Design review of a minibinder against cysteine dioxygenase

The target was a cysteine dioxygenase from Acidobacteriota. Its site was a face of beta strands carrying exposed aromatic side chains, bordered by loops with both charged and nonpolar residues.

Target sequence: MRFKEQTLSTHVETEQDLQSKKLGSDDLSLPDLVKALESQTSVPALEQIYAWLESANISSEELQPYIGFKDGNYWRHRVCRNEFVEMLVLCWRPGHRTPIHDHNGSHGGVKVHEGPLWETTFTYDEEQGLEYQSAREYAPGAVTGSDIPDIHQLGNPDVSERDLITIHVYAPPLGVLHTYKPGSTQIDLYTPDDTEKFL

Starting binder, a helical design of 77 residues: SLKEEFISFLEELIRLLEKIIMYAEEGEIERAFYQFYDFMFAQEMLAKRFNFSEEIKREQYKLYRAIIDVLKKLAAQ

Backbone model:
């Protein structure tokens, strides 16, 4: 009945909290963000990743070395990585999407640079399998992060008329993830592919 | 305008259905599921924009569950 108040899931009301984090005058360029990540000596908390992405004001020119598309699937371009954190730029034609996956103990955030990002979330039960939970669209400038529940699929919808470019920070760096298939209770292992780009 | 918005929603839903059919014909059942989830979301946005009643939204969900059950049977083959 009154779960809205009980959920206090500040995440439901965090839209206002997220907007309030945009008030700083300190904008992080891409090099600034890379320096912050490379300086880490432990796994940064999700809240810190969120703050970095909210403060980021990365130009398309700065991203250009990491922009590239392929026809069959989205393309992951590594910006930097150490043992505690990684940053990537992902480029997606309409219709490109991740597998349905979890993050296997990593947490992270995503900032939309260009285009629409659609997210579908799921729950999983050993007897019922994968169940659709919700979906949401994020516009350029939006920052999202997922801690729990973390089974989701990201993508640029087939009906989109625009390319999608997203900036991702994960801590610790993603390793082997679990993937899920509709209509099955089977859980598979998956390791994302990365590409380094040189200027 | 409201009319242009409504038509735009309908055109989007049609394209999603065409994708579902295309992937199903190609035997790409997993991708057909993904398109159907997108269709469900696009329909939810239409229902919200035009203030569909809760009863109508519940009936839509029942239909969606039935379609998902068919897709599950196809994936099991």
């Amino acid at each position: 009945m009154r779960f809205k108040e009980q959920t206090l899931s500040t995440h439901v009301e965090t839209e206002q909290d997220l907007q309030s984090k945009k008030l700083g005058s300190d904008d992080l360029s891409l090099p600034d963000l890379v320096k912050a990540l490379e300086s880490q000596t432990s796994v940064p908390a999700l809240e810190q990743i969120y703050a970095w992405l909210e403060s980021a004001n990365i130009s398309s020119e700065e991203l250009q070395p990491y922009i590239g598309f392929k026809d069959g699937n989205y393309w992951r371009h590594r910006v930097c990585r150490n043992e505690f954190v990684e940053m990537l730029v992902l480029c997606w034609r309409p219709g490109h999407r991740t597998p349905i996956h979890d993050h296997n103990g990593s947490h992270g955030g995503v900032k939309v640079h260009e285009g629409p990002l659609w997210e579908t979330t799921f729950t999983y039960d050993e007897e019922q399998g994968l169940e659709y939970q919700s979906a949401r669209e994020y516009a350029p400038g939006a920052v999202t992060g997922s801690d729990i529940p973390d089974i989701h699929q990201l993508g640029n919808p087939d009906v989109s008329e625009r390319d999608l470019i997203t900036i991702h920070v994960y801590a610790p760096p993603l390793g082997v993830l679990h993937t899920y298939k509709p209509g099955s209770t089977q859980i598979d292992l998956y390791t994302p592919d990365d590409t380094e780009k040189f200027l | 305008s409201l009319k242009e918005e409504f038509i735009s929603f309908l055109e989007e839903l049609i394209r999603l259905l065409e994708k579902i059919i295309m992937y199903a014909e190609e035997g790409e059942i997993e991708r057909a599921f993904y398109q159907f989830y997108d269709f469900m979301f696009a329909q939810e946005m239409l229902a919200k924009r035009f203030n569909f009643s809760e009863e109508i939204k519940r009936e839509q969900y029942k239909l969606y569950r039935a379609i998902i059950d068919v897709l599950k049977k196809l994936a099991a083959q």

The binder's second helix lay across target W118, F122 and Y132, and its first helix met the target loop holding D158 and V159. All structures and binding changes came from computed predictions of each variant's interface, not from measurement. Each candidate was made from and compared with the baseline, the best design up to that point.

The first candidate combined F33M, Y37V and F41Y in the second helix. Binder F33 had rested on target P182, binder Y37 on target F122, Y132 and P182, and binder F41 on target W118, A135, R136 and E137. If the binder took on all three, its engagement was predicted to be severely impaired. No reliable placement emerged. Lost aromatic packing was a plausible cause, though no single substitution could be blamed.

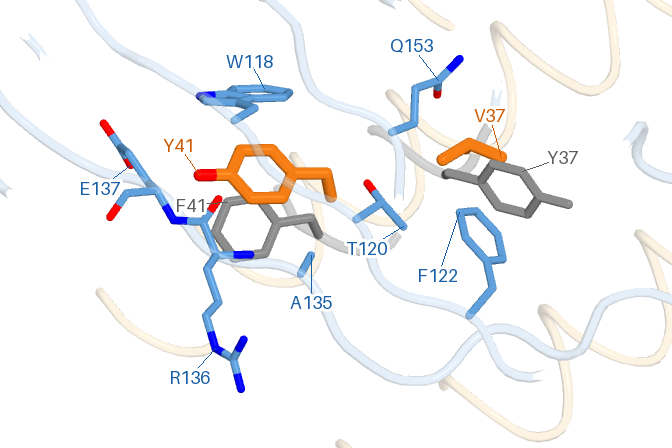
F41Y and Y37V near target W118, F122 and E137, with old side chains gray, new ones orange and target residues blue. Dashes in these pictures mark polar contacts in a single prediction; the text follows the consensus of the predictions, so the two can differ.

K19E reversed the charge of a first-helix lysine that lay against target D158. Once it was introduced, the design became a far weaker binder in the prediction. The glutamate found no lasting partner, the binder shifted, and binder Q35 lost its hydrogen bond to target D158. Repulsion between the new carboxylate and that aspartate was the likely reason.

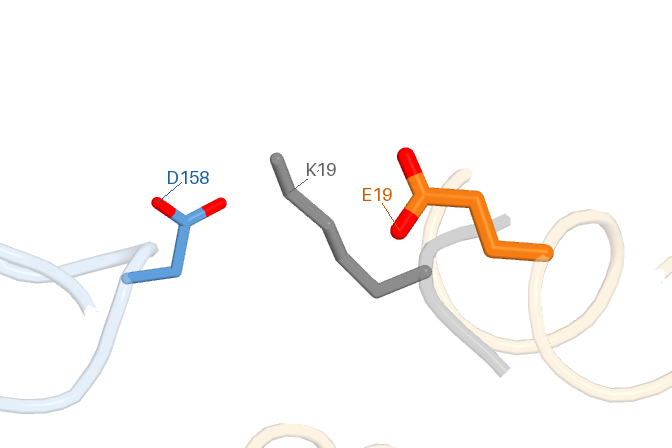
K19E beside target D158.

F41H put a smaller, polar ring where phenylalanine had covered target W118 and A135 through E137. In this binder, it left predicted binding about the same, and the baseline stood. Histidine still packed against target W118, A135 and E137 and hydrogen-bonded to the last, which may have offset the smaller nonpolar surface.

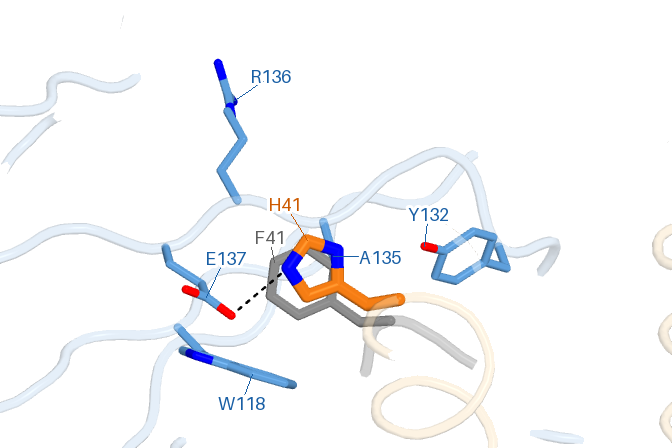
F41H among target W118, A135, R136 and E137.

Y23K replaced a first-helix tyrosine that hydrogen-bonded to target D158. With it in place, the binder was expected to bind far worse. Lysine made no stable contact, and the binder moved, drawing its E12, L16 and K19 away from target D158 and V159. The tyrosine may have helped seat this helix in a way a flexible cation could not.

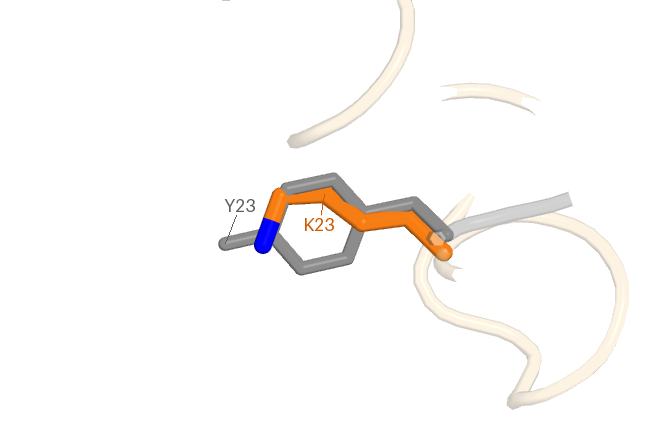
Y23K, with the old binder overlaid on the new pose.

The next candidate carried Y37V, M40I and K72Y. Binder Y37 had touched target F122, Y132 and P182, binder M40 had shared target Y132, and K72 in the third helix had touched target G183. If the binder adopted this set, its modelled engagement was greatly impaired, and its position became uncertain. Y37V also appeared in the first candidate, suggesting that valine was too short to replace the ring, but it was never tested alone.

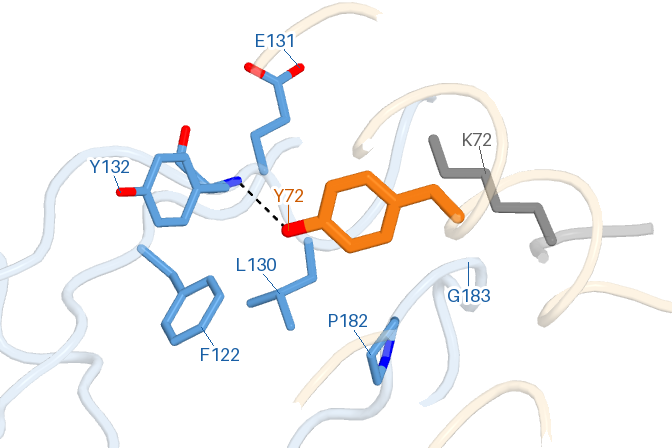
K72Y near target L130, E131 and G183.

F41M exchanged the ring over target W118 and A135 through E137 for a flexible chain. Once it was made, the design was predicted to be a weaker binder. Methionine reached the same residues, so the contacts alone did not explain the drop. Since histidine had been tolerated, a flat, rigid ring probably suited this surface better.

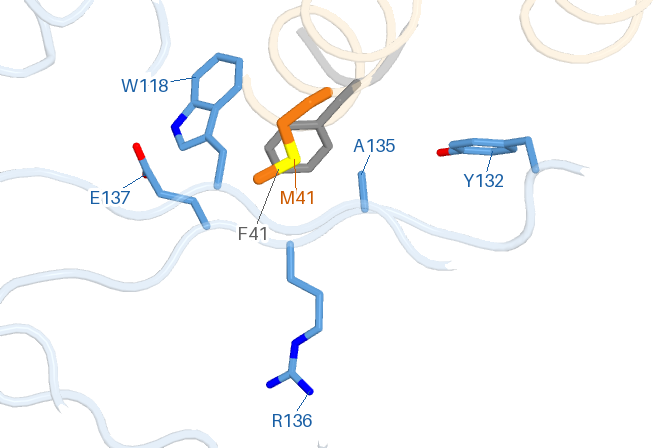
F41M against target W118, A135, R136 and E137.

R15K, Y23K and M40R came together. In the first helix, R15 had grazed target V159 and Y23 had bonded to target D158, while second-helix M40 lay on target Y132. In this binder, the trio reduced computed binding. The new arginine still met target Y132, but neither lysine held a contact, and the first helix slipped from the target loop. That resembled Y23K alone, making it a likely contributor.

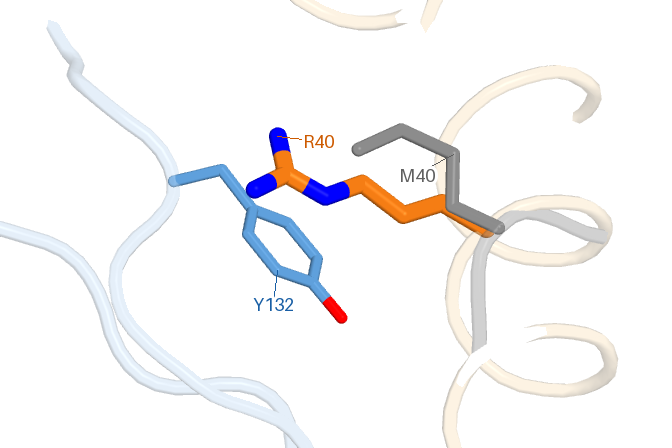
M40R beside target Y132.

D38L, M40I and E44L all altered the second helix. Binder D38 had formed a salt bridge with target R97 and touched target W118, while binder M40 and, faintly, E44 met target Y132. With these substitutions, the design was expected to bind much worse. It could not be placed with confidence. Removing the arginine's charge partner was a plausible cause, although the three effects were inseparable.

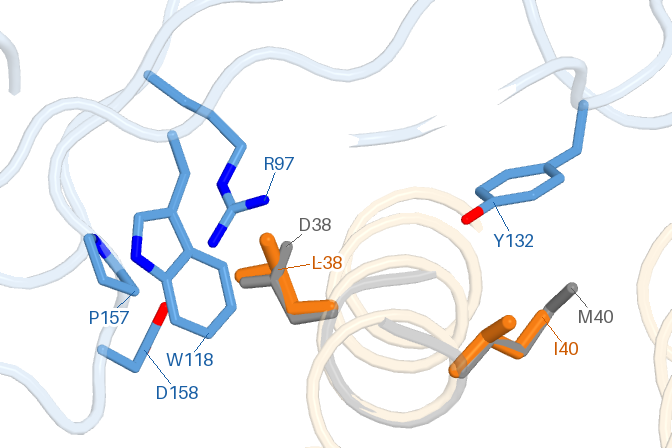
D38L and M40I overlaid on the earlier pose, near target R97, W118 and Y132.

R15F put an aromatic ring in place of the first-helix arginine that had only brushed target V159. If the binder took it on, its predicted engagement was enhanced, and this candidate became the baseline. Phenylalanine packed against target M1, D158 and V159, and binder S8 and M45 gained contacts with target R2. The ring probably covered the nonpolar valine better than a charged side chain could.

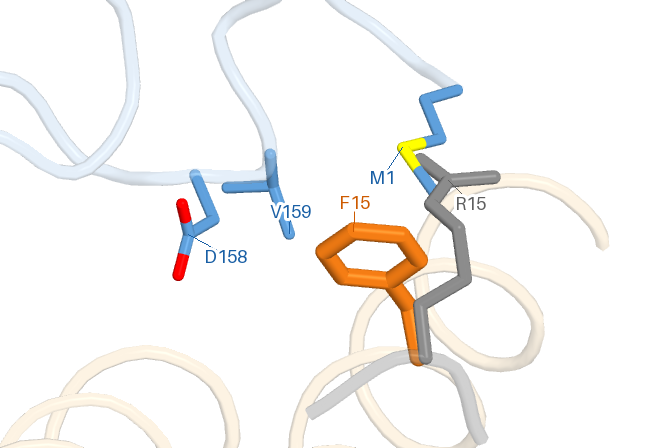
R15F with target M1, D158 and V159.

F15K, M40R and F41H were then combined. Binder F15 had covered target M1, D158 and V159, binder M40 had met target Y132, and binder F41 had occupied the patch beside target W118. Once all three were introduced, the modelled binder became far weaker. Lysine retained only target V159, while arginine and histidine stayed on their respective patches. Losing the ring at binder position 15 probably mattered, though M40R or the combination could have added to the cost.

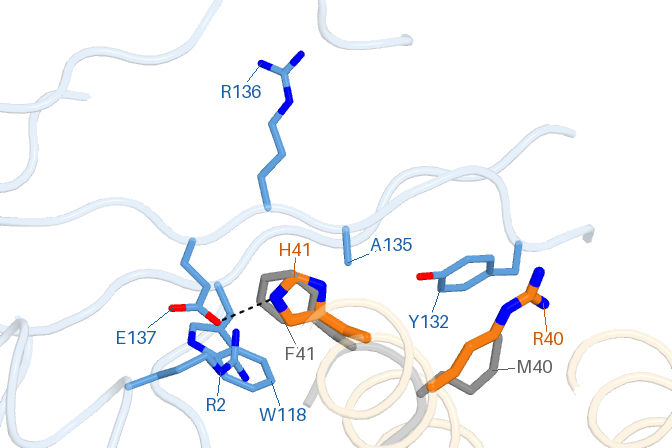
F41H and M40R near target W118, Y132 and E137.

K19L removed the charge from the first-helix residue resting on target D158. In this binder, it did not appreciably alter predicted binding, so the baseline kept its lysine. Leucine lay against the same aspartate, suggesting that an aliphatic chain was sufficient and a positive charge unnecessary.

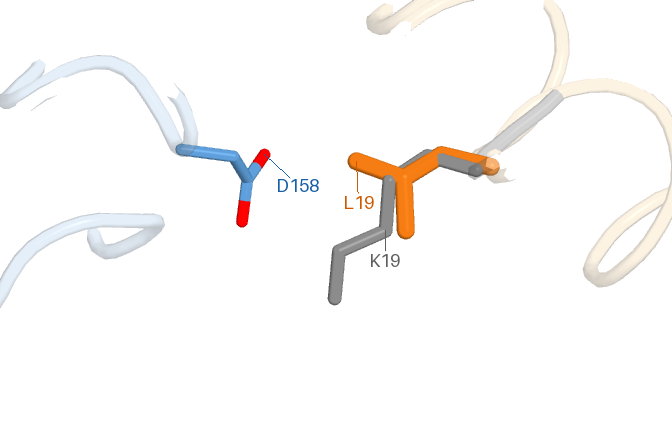
K19L next to target D158.

K19Y placed a bulky ring at that same contact with target D158. With it in place, the binder was expected to bind worse. Tyrosine reached target D158 and V159, but binder F15 lost its hold on both. The two rings, a helical turn apart, appeared to compete for one small surface.

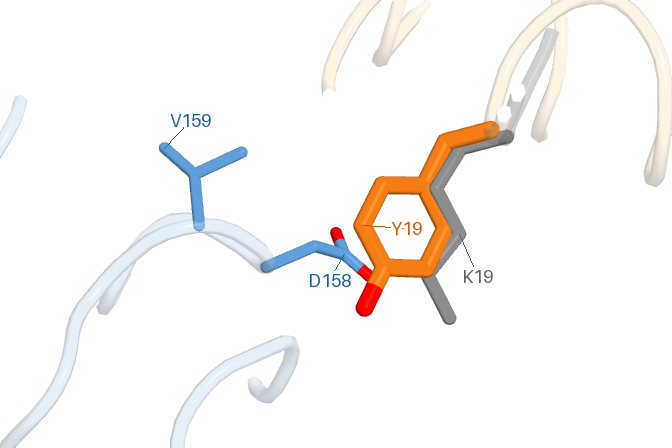
K19Y beside target D158 and V159.

E44L replaced a second-helix glutamate in marginal contact with target Y132. If the binder carried it, its computed engagement was impaired. Leucine found no consistent partner, and the binder shifted, losing first-helix contacts with target M1 and R2. The old contact was too faint to explain this, though a polar residue may have suited the interface's edge better.

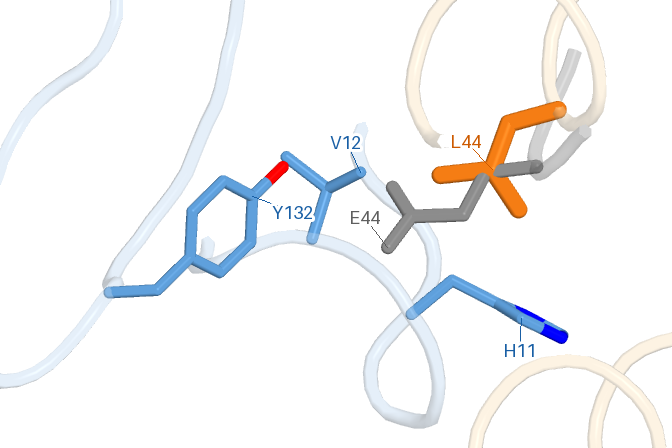
E44L with target H11, V12 and Y132.

Another candidate joined Y37L, D38Y and K72L. Binder Y37 had rested on target F122 and Y132, binder D38 had paired with target R97 beside W118, and binder K72 had paired with target E131 while touching G183. Once these were introduced, predicted binding became much weaker, and no dependable arrangement was found. Giving up aromatic packing and charge pairing together was probably too disruptive, but each substitution's share remained unknown.

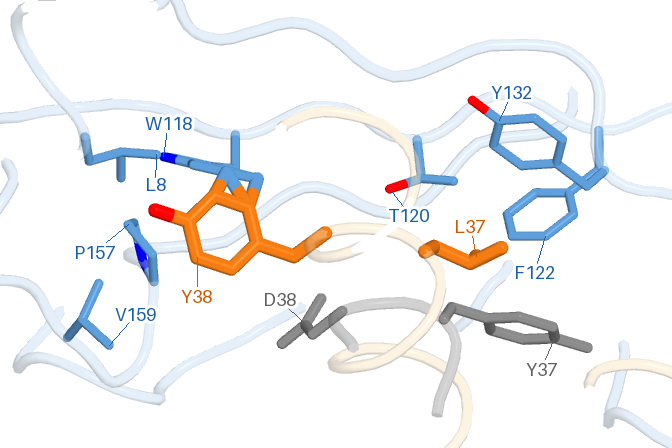
Y37L and D38Y near target W118, F122 and Y132.

K19L was next combined with F36A and A42V. Binder K19 had leaned on target D158, whereas F36 and A42 in the second helix had no regular contact with the target. In this binder, the set boosted predicted binding, and all three substitutions entered the baseline. Leucine stayed on target D158, alanine remained out of steady contact, and valine reached target W118. Binder E44 and Y64 also settled against target Y132. Since K19L alone had been neutral, added packing on the tryptophan was an appealing explanation, but an indirect effect of F36A or a joint effect could not be excluded.

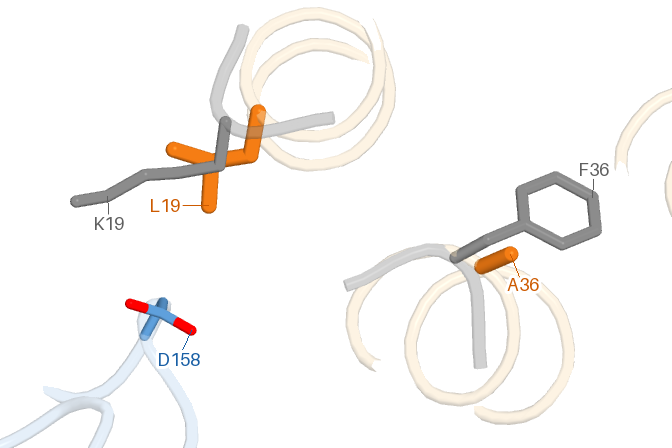
K19L and F36A, shown with target D158.

Q35K, R65K and K72Y followed. Second-helix Q35 had hydrogen-bonded to target D158, and third-helix R65 and K72 had both formed salt bridges with target E131. With these substitutions in place, the design was expected to bind worse. Binder K35 gained a salt bridge to target D158, but binder K65 scarcely reached target E131, and the tyrosine lay on target G183. The lost pairing with the glutamate may have outweighed the new bridge.

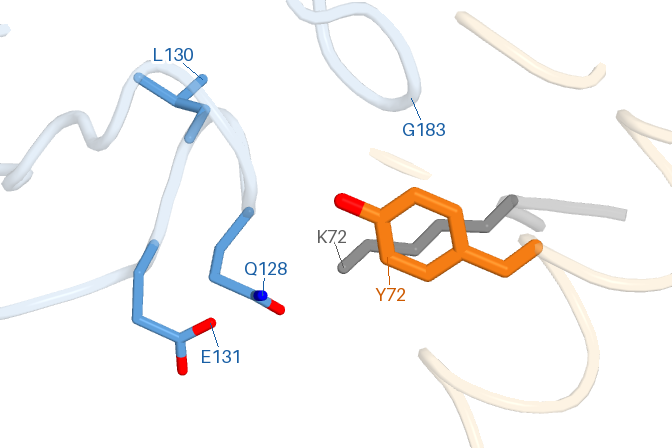
K72Y among target Q128, L130, E131 and G183.

V42N put an amide where the second-helix valine had packed against target W118. If the binder took it on, its modelled engagement was impaired. Asparagine only skimmed the tryptophan, and binder F15 and L19 lost contact with target D158. This supported the inference that the broad indole ring favored a nonpolar neighbor here.

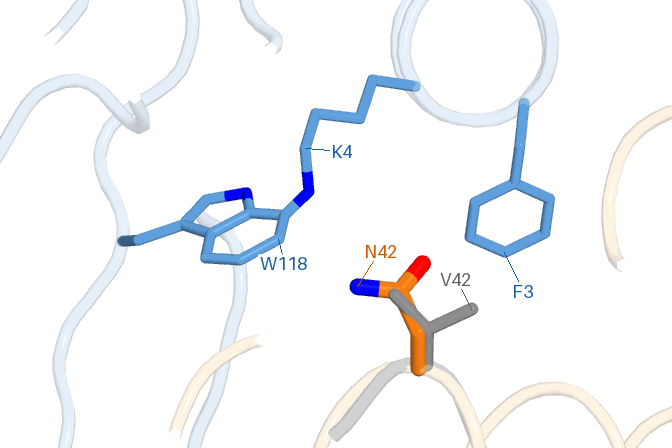
V42N near target F3, K4 and W118, with the old binder overlaid on the new pose.

The best design overall carried R15F, K19L, F36A and A42V. It was predicted to bind far better than the starting binder, with a confidently modelled interface.

Final sequence: SLKEEFISFLEELIFLLELIIMYAEEGEIERAFYQAYDFMFVQEMLAKRFNFSEEIKREQYKLYRAIIDVLKKLAAQ

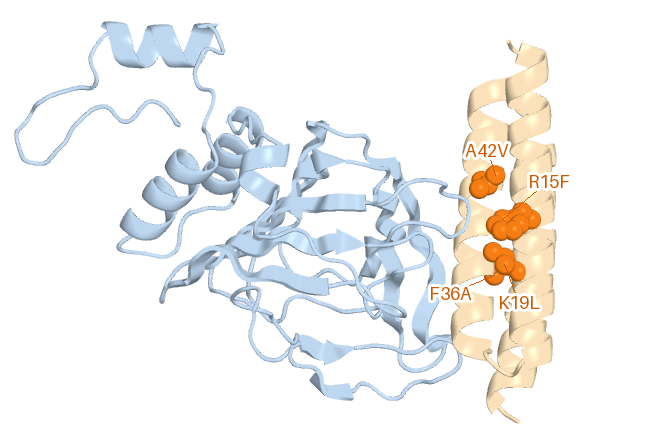
The final complex, with the target pale blue, the binder pale orange and side chains that differ from the start as orange spheres.

The predictions favored a second helix that laid aromatic and nonpolar side chains across the target's strands and adjoining loops. Binder F33, Y34 and Y37 gathered around target P182, with Y37 also spanning target F122 and Y132. Beside target W118, binder position 41 did best with a flat ring, phenylalanine or histidine, and position 42 with a small nonpolar group such as valine. On the first helix, the target's D158 and V159 loop favored phenylalanine at binder position 15, leucine or lysine at 19, and retention of Y23, although its hydrogen bond was absent from the final model. Complementary charges surrounded this core, pairing binder D38 with target R97, binder E30 with target K181, and binder R65 and K72 with target E131.

The predictions argued against an acid or a bulky ring at binder position 19, lysine at 23, methionine at 41, asparagine at 42 and leucine at 44. They also disfavored shrinking binder Y37 or removing the partners of target R97 and E131, though that evidence came only from combined substitutions.